# Designing a nanobody against a LysM domain-containing protein

The target is a LysM domain-containing protein from Pseudonocardiaceae.

Target sequence: RQAPPAPAQQSAPVQQQQQQRSAPVQQQAAPAPVVVALPSSNPAGDYEIKAGDSLSKIADELKVEGGWAKLHELNKDFIPNADLIMPGMKIATK

Starting nanobody, numbered sequentially along its chain: QVQLQESGGGLVQPGGSLRLSCTASESILNLYNVGWYRQISGKERELVARIYSVGGATDYSDSVKGRFTITRDNTKNTVYLQMNSLKRGDTAVYYCNAYKLIPGAFLEIWGQGTQVTVSS

Structure prediction before any mutation:
Amino acid sequence: RQAPPAPAQQSAPVQQQQQQRSAPVQQQAAPAPVVVALPSSNPAGDYEIKAGDSLSKIADELKVEGGWAKLHELNKDFIPNADLIMPGMKIATK
Amino acid sequence: QVQLQESGGGLVQPGGSLRLSCTASESILNLYNVGWYRQISGKERELVARIYSVGGATDYSDSVKGRFTITRDNTKNTVYLQMNSLKRGDTAVYYCNAYKLIPGAFLEIWGQGTQVTVSS
């Protein structure tokens, strides 16, 4: 074990990359990547996301009851993942 | 296709330190952000820390602020989580996560997880 080829990348044969070790045992891989929609602005948004913002930081700054989870709930249809926000988006804070 | 490999988990006593590593199969500059989540037994997975490729901005959950530090080494395609002042409540499986911007979407990538156990 050792000289990694990346496990999945070895992918194939991949075949070429494994000559110097015992027969490769295919290891349990991490989950397959998932496609996730881009976030978008909430038409009712009253706050513009800035570089370096997170829902947690915004909730703390604006003293939102319920914290970041409340902000995510208010914007659920526009922010599929609470950790995926982009500068320039508008979000509802109330 | 992008893969993430975690390492550095283990058993540590309260007050101790541990450093987790997450190595990507491509340049981490090609990823929108890289971060760490954890799943404490019986609870939902929660964000621990995240670092953005552009500008290097970081974010931390309140529960780890001041104790954990996320950093990156672009030459090794690796993101680190330095965990100091560990508490029993930090016991969890820690997952590396990344998002890659692709046309019209993000690609969400997870590692397989590494166990951290804080126990005396």

All structures here are computed, and every effect on binding is a prediction drawn from them, not a measurement.

## The binder's loops near the target's D83 and L84

Which binds more strongly, the starting design or a variant with I28L, S53G, V54D and Y99L? The starting design is predicted to, and it stays. The variant cannot be placed reliably on the target. Of these positions, only Y99 in CDR3 has steady contacts, hydrogen bonding to the target's N81 and packing on its L84, but four simultaneous substitutions leave the cause open.

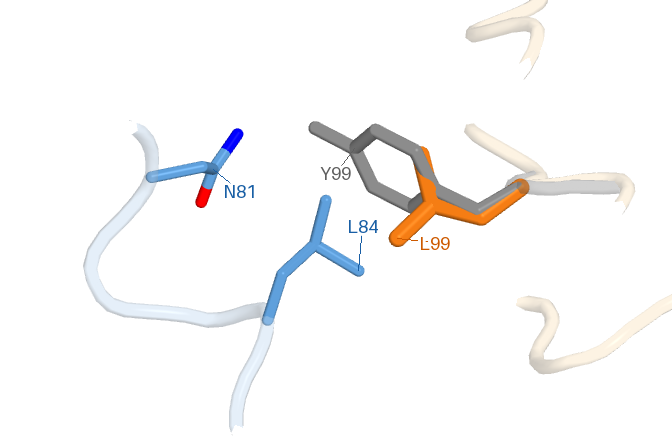
Y99L overlaid on the earlier pose near the target's N81 and L84, with the old side chain gray, the new one orange and target residues blue. Only one of the repeated predictions is pictured each time, with dashes for its possible hydrogen bonds; the text follows the consensus of the predictions, so the two can differ.

Does the binder gain or lose affinity with Y32W, Y52M, A105L and E108D? It loses a great deal of predicted affinity, and no convincing pose emerges. In the starting design, Y32 in CDR1 hydrogen bonds to the backbone of the target's I85, while E108 in CDR3 pairs backbones with the target's V34. Either could be disturbed; the other two positions only graze the target.

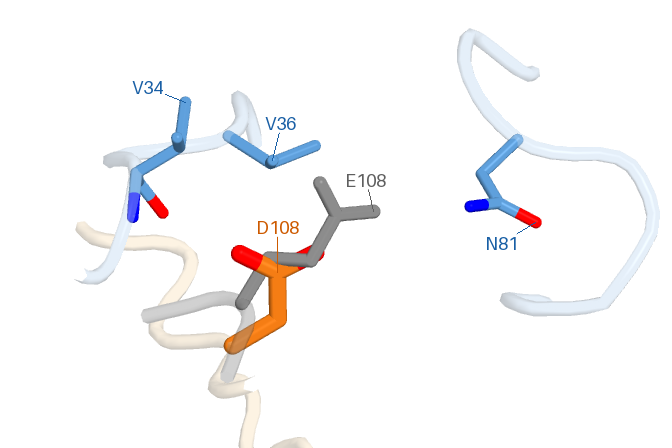
E108D overlaid on the earlier pose beside the target's V34, V36 and N81.

Which way does binding move with R50S? Sharply downward in the prediction, leaving the pose uncertain. R50 in CDR2 only brushes the target's D83, so direct contact explains little. Its positive charge may complement that aspartate, or its long side chain may support neighboring binder residues.

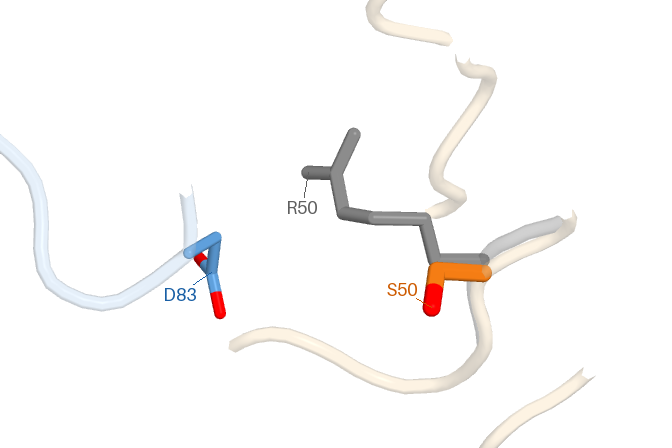
R50S overlaid on the earlier pose near the target's D83.

How does L101R rank against the starting design? The variant appears stronger in the model and becomes the best design so far. Leucine at this CDR3 position hardly reaches the target's L38, whereas arginine packs on it, plausibly using the hydrocarbon stretch of its longer side chain. The pose also shifts, bringing the binder's Y32 against the target's L84.

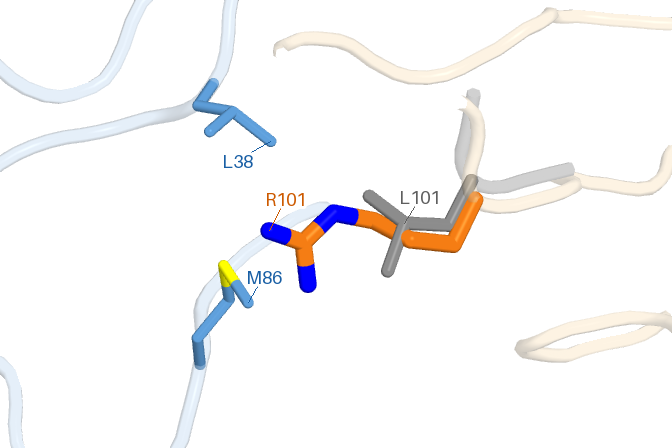
L101R beside the target's L38 and M86.

Does N33Y, in CDR1, raise or lower affinity? It lowers predicted affinity and is set aside. Both side chains merely skim the target's D83. The pose shifts and the binder's L107 gains packing on the target's V35, so the contacts do not explain the loss.

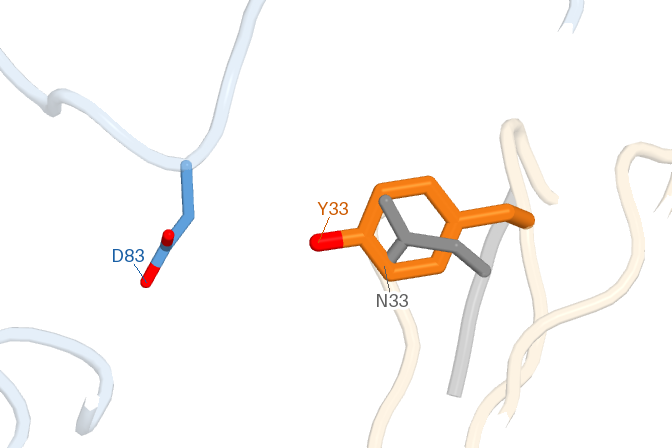
N33Y near the target's D83.

## CDR3 and the target's strand

Where does binding go with Y52G, D59W, G104Q and F106M? Far down, the model predicts, and it finds no dependable pose. Before the change, F106 in CDR3 pairs backbones with the target's V36 and packs on its L38, P39, L84 and M86. D59 in CDR2 hydrogen bonds to the target's S54. Losing either side chain could matter, but this round cannot separate them.

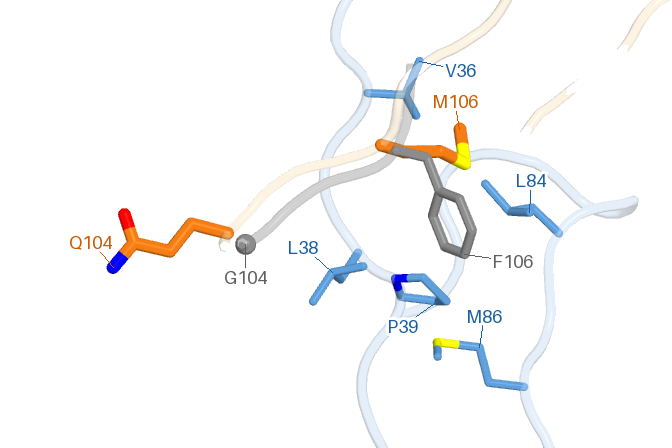
F106M and G104Q overlaid on the earlier pose near the target's V36, L38, P39, L84 and M86.

Which is stronger, G104S or the best design so far? Neither: they look equivalent in the prediction, so glycine stays. Both residues sit at the fringe of the target's L38, suggesting room for a small side chain but little for it to do.

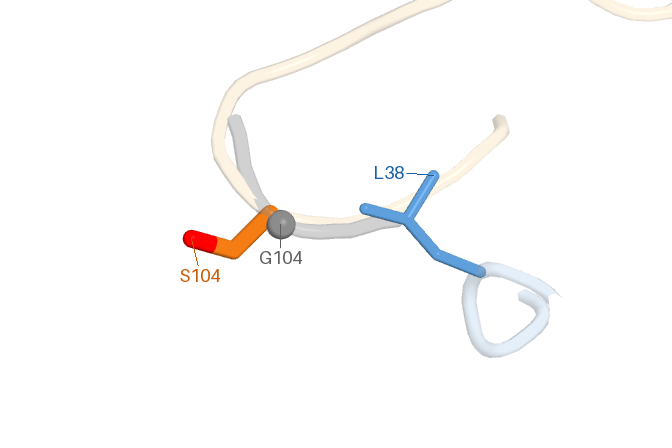
G104S near the target's L38, with the old binder overlaid on the new pose.

Is affinity gained or lost with Y32F, Y99L, F106Y and I109Y? Much of the predicted affinity is lost, along with any trustworthy pose. All four alter existing contacts. Y32F removes the hydroxyl available to the target's I85 backbone, F106Y brings a hydroxyl to a hydrophobic patch, Y99L cannot keep tyrosine's bond to the target's N81, and I109Y adds bulk beside its P33. Their individual shares are unknown.

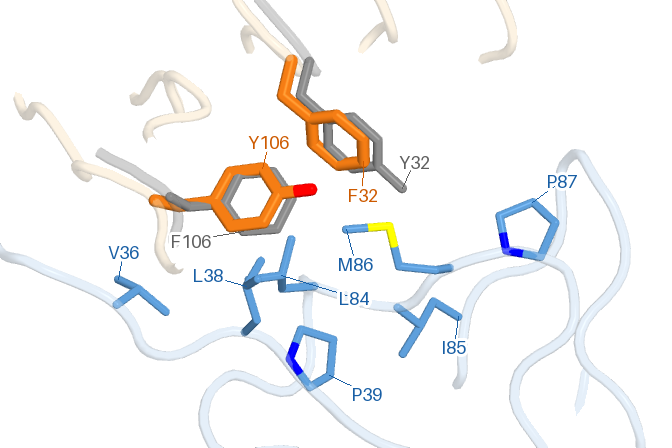
F106Y and Y32F among the target's V36, L38, P39, L84, I85, M86 and P87.

Which direction does binding take with Y32F, D59E, Y99F and I102M? Steeply downward in the model, with no settled pose. These look conservative, yet together they alter the binder side chains that hydrogen bond to the target's I85, S54 and N81. Chemical similarity does not guarantee the same partners.

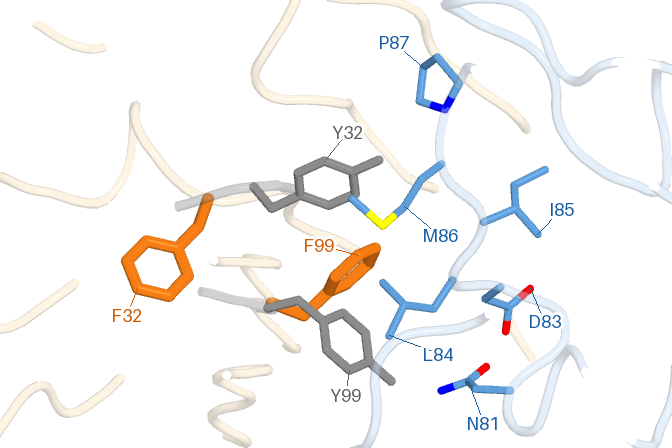
Y32F and Y99F overlaid on the earlier pose near the target's N81, D83 and L84 through P87.

How does E108V compare with the best design so far? The existing design is predicted to bind far more strongly, and the variant's placement is unresolved. E108 pairs backbones with the target's V34 and packs on its V34 and V36. Valine should be capable of both, so these contacts leave the drop unexplained.

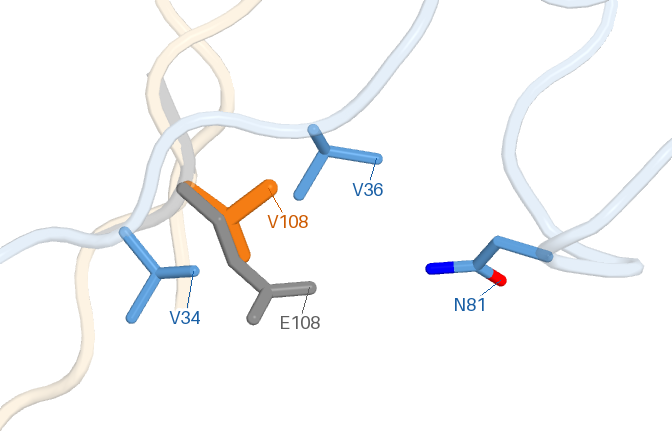
E108V overlaid on the earlier pose beside the target's V34, V36 and N81.

Do Y32L, D59E, A105G and E108S add affinity or take it away? They take away a large amount, by prediction, and no credible pose remains. Leucine cannot supply Y32's hydrogen bond to the target's I85, serine offers less surface to its V34 and V36, and glycine may loosen CDR3. None is tested alone here.

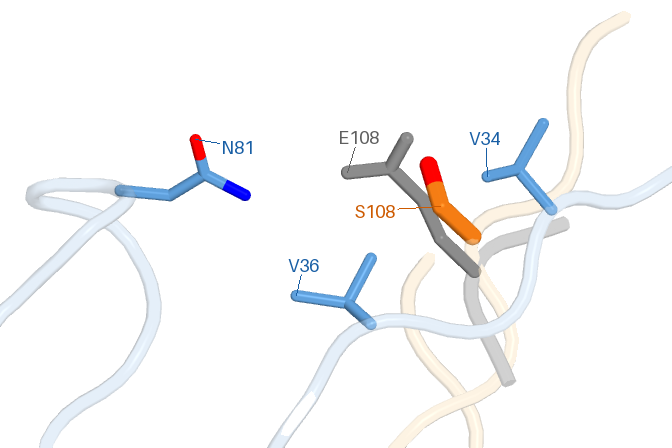
E108S beside the target's V34, V36 and N81.

Which way does F106I send binding? A long way down in the prediction, with the pose in doubt. This single substitution isolates the binder residue that touches both the target's L38 and P39 and its L84 and M86. Isoleucine is also hydrophobic, so the likely requirement is the size and shape of the phenyl ring.

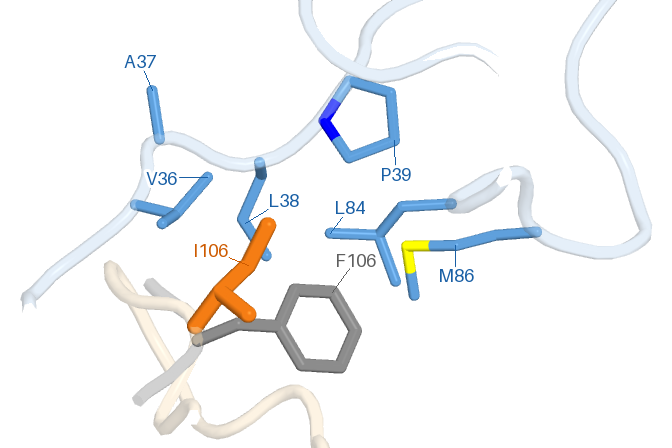
F106I overlaid on the earlier pose near the target's V36 through P39, L84 and M86.

## CDR1, CDR2 and their CDR3 neighbors

Which ranks higher, L29S or the best design so far? Their predicted binding is about equal, so leucine is kept. Neither side chain at this CDR1 position makes lasting contact with the target. Elsewhere, the binder's L107 gains packing on the target's V35, while its R50 loses packing on the target's D83.

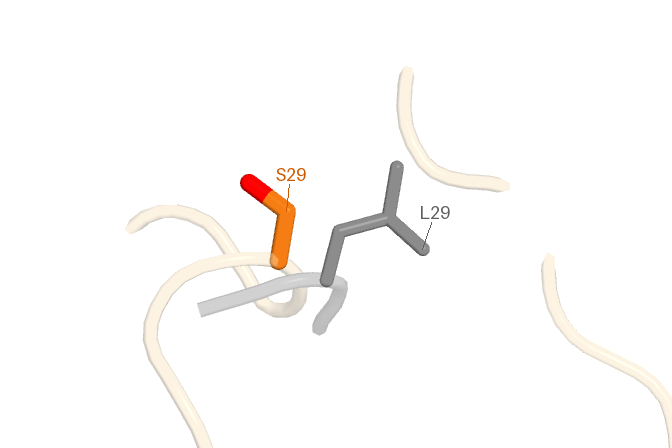
L29S, with no target residue close enough to be drawn.

Does the binder gain or lose with Y52F, Y99I, G104S and E108V? It gains predicted affinity, and all four are carried forward. I99 still packs on the target's L84 without the bond to N81, and V108 keeps the backbone pairing and packing on the target's strand. F52 has no steady contact, and S104 remains peripheral.

The pose shifts, costing the binder Y32's packing on L84, R50's on D83 and D59's hydrogen bond to S54, so the contacts do not account for the gain. E108V was very damaging alone in the model, which suggests its effect depends on the accompanying substitutions.

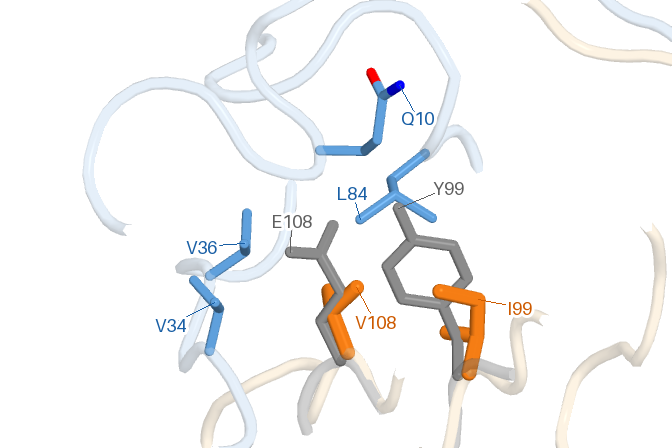
E108V and Y99I near the target's Q10, V34, V36 and L84, with the old binder overlaid on the new pose.

Where does binding move with N33Y, V34M, A57I and S104T? Upward in the prediction, making this the best design so far. The binder's Y33 now packs on the target's L84, where asparagine had no steady contact. In CDR2, I57 packs on the target's A51 and G52, while alanine only grazed G52. The binder's M34 stays off the interface and T104 at its edge. The added hydrophobic contact is a plausible cause, though no substitution is isolated and N33Y alone hurt in an earlier background.

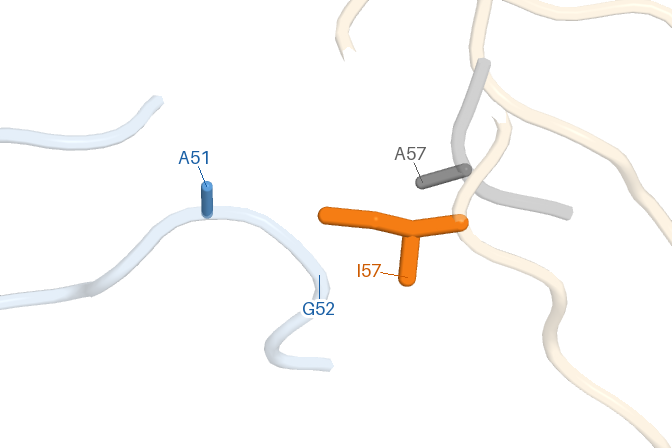
A57I beside the target's A51 and G52.

Which binds better, that design or its variant with R50K, T58A, F106W and L107I? The existing design, by a wide predicted margin; the variant has no reliable pose. R50 now hydrogen bonds to the backbone of the target's D83, which the shorter lysine might miss. Tryptophan may also crowd the patch that F106 fills, while T58 and L107 make only glancing contacts.

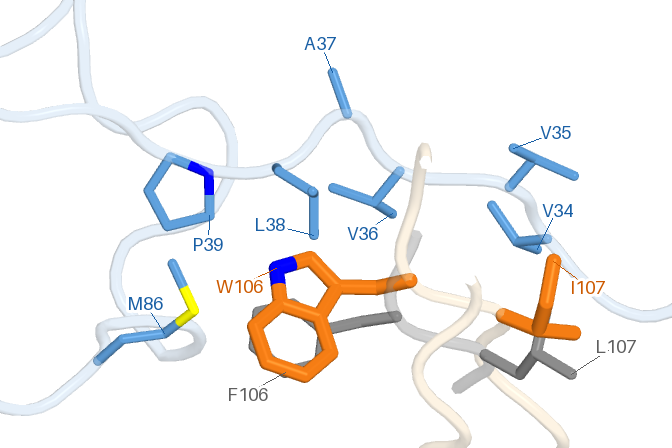
F106W and L107I near the target's V34 through P39 and M86.

Does affinity rise or fall with Y32F, I99L, L107Q and V108L? It falls heavily in the model, and the binder's position becomes unclear. Y32 again loses its hydroxyl. Leucines also reshape the packing on the target's L84 and on its V34 and V36, so several causes are possible.

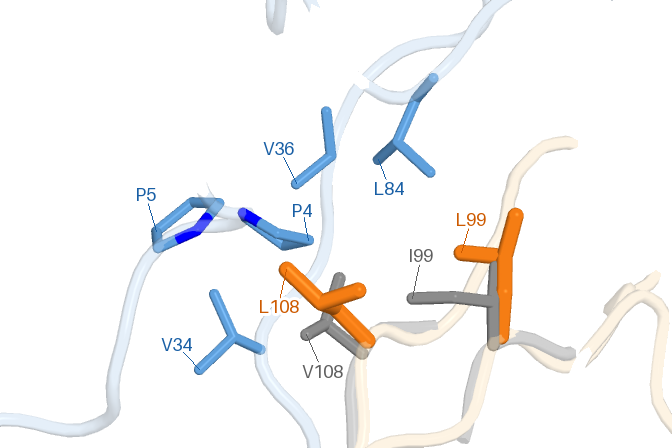
V108L and I99L overlaid on the earlier pose near the target's P4, P5, V34, V36 and L84.

Which direction does binding go with Y33L, I99V, T104E and L107A? Downward in the prediction, so they are not kept. V99 still packs on the target's L84, but L33 scarcely reaches it, and E104 and A107 remain marginal. The pose shifts, and the binder's framework W110 loses its packing on the target's A6 and P7. Thinner packing may explain the decline.

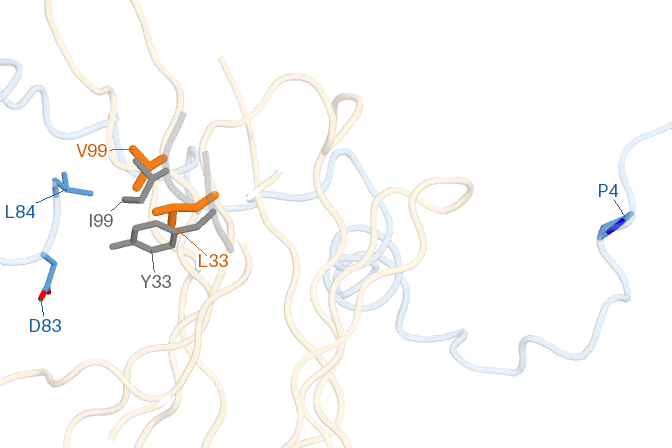
I99V and Y33L near the target's P4, D83 and L84.

## What the target wants from a binder

The best design overall carries N33Y, V34M, Y52F, A57I, Y99I, L101R, G104T and E108V. It has a confidently modeled interface and is predicted to bind far better than the start.

Final sequence: QVQLQESGGGLVQPGGSLRLSCTASESILNLYYMGWYRQISGKERELVARIFSVGGITDYSDSVKGRFTITRDNTKNTVYLQMNSLKRGDTAVYYCNAIKRIPTAFLVIWGQGTQVTVSS

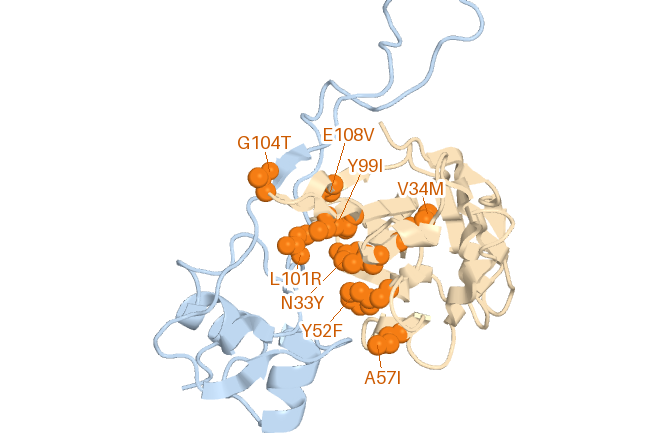
The final complex, with the target pale blue, the binder pale orange and side chains that differ from the start as orange spheres.

The predictions favor a CDR3 that pairs backbones with the target's V34 and V36 through binder positions 108 and 106. They favor phenylalanine at 106, against the target's L38, P39, L84 and M86, and the long arginine at 101 reaching L38. In combination, they also favor hydrophobic packing from the binder's Y33 and I99 on L84, I57 on A51 and G52, and V108 on the strand. The binder's I109 and W110 extend this packing to the target's P33, A6 and P7.

For polar contacts, the predictions favor keeping the binder's R50 and framework Y37 toward the target's D83, and Y32 toward the backbone of I85. The binder's D59 ends in a salt bridge with the target's K57.

They argue against replacing the binder's F106 or R50, and against replacing Y32, although it only ever changes alongside other residues. Serine at binder position 29 or 104 makes little predicted difference. Finally, avoid judging a substitution apart from its background: N33Y and E108V each lower predicted binding alone, yet both belong to the best design.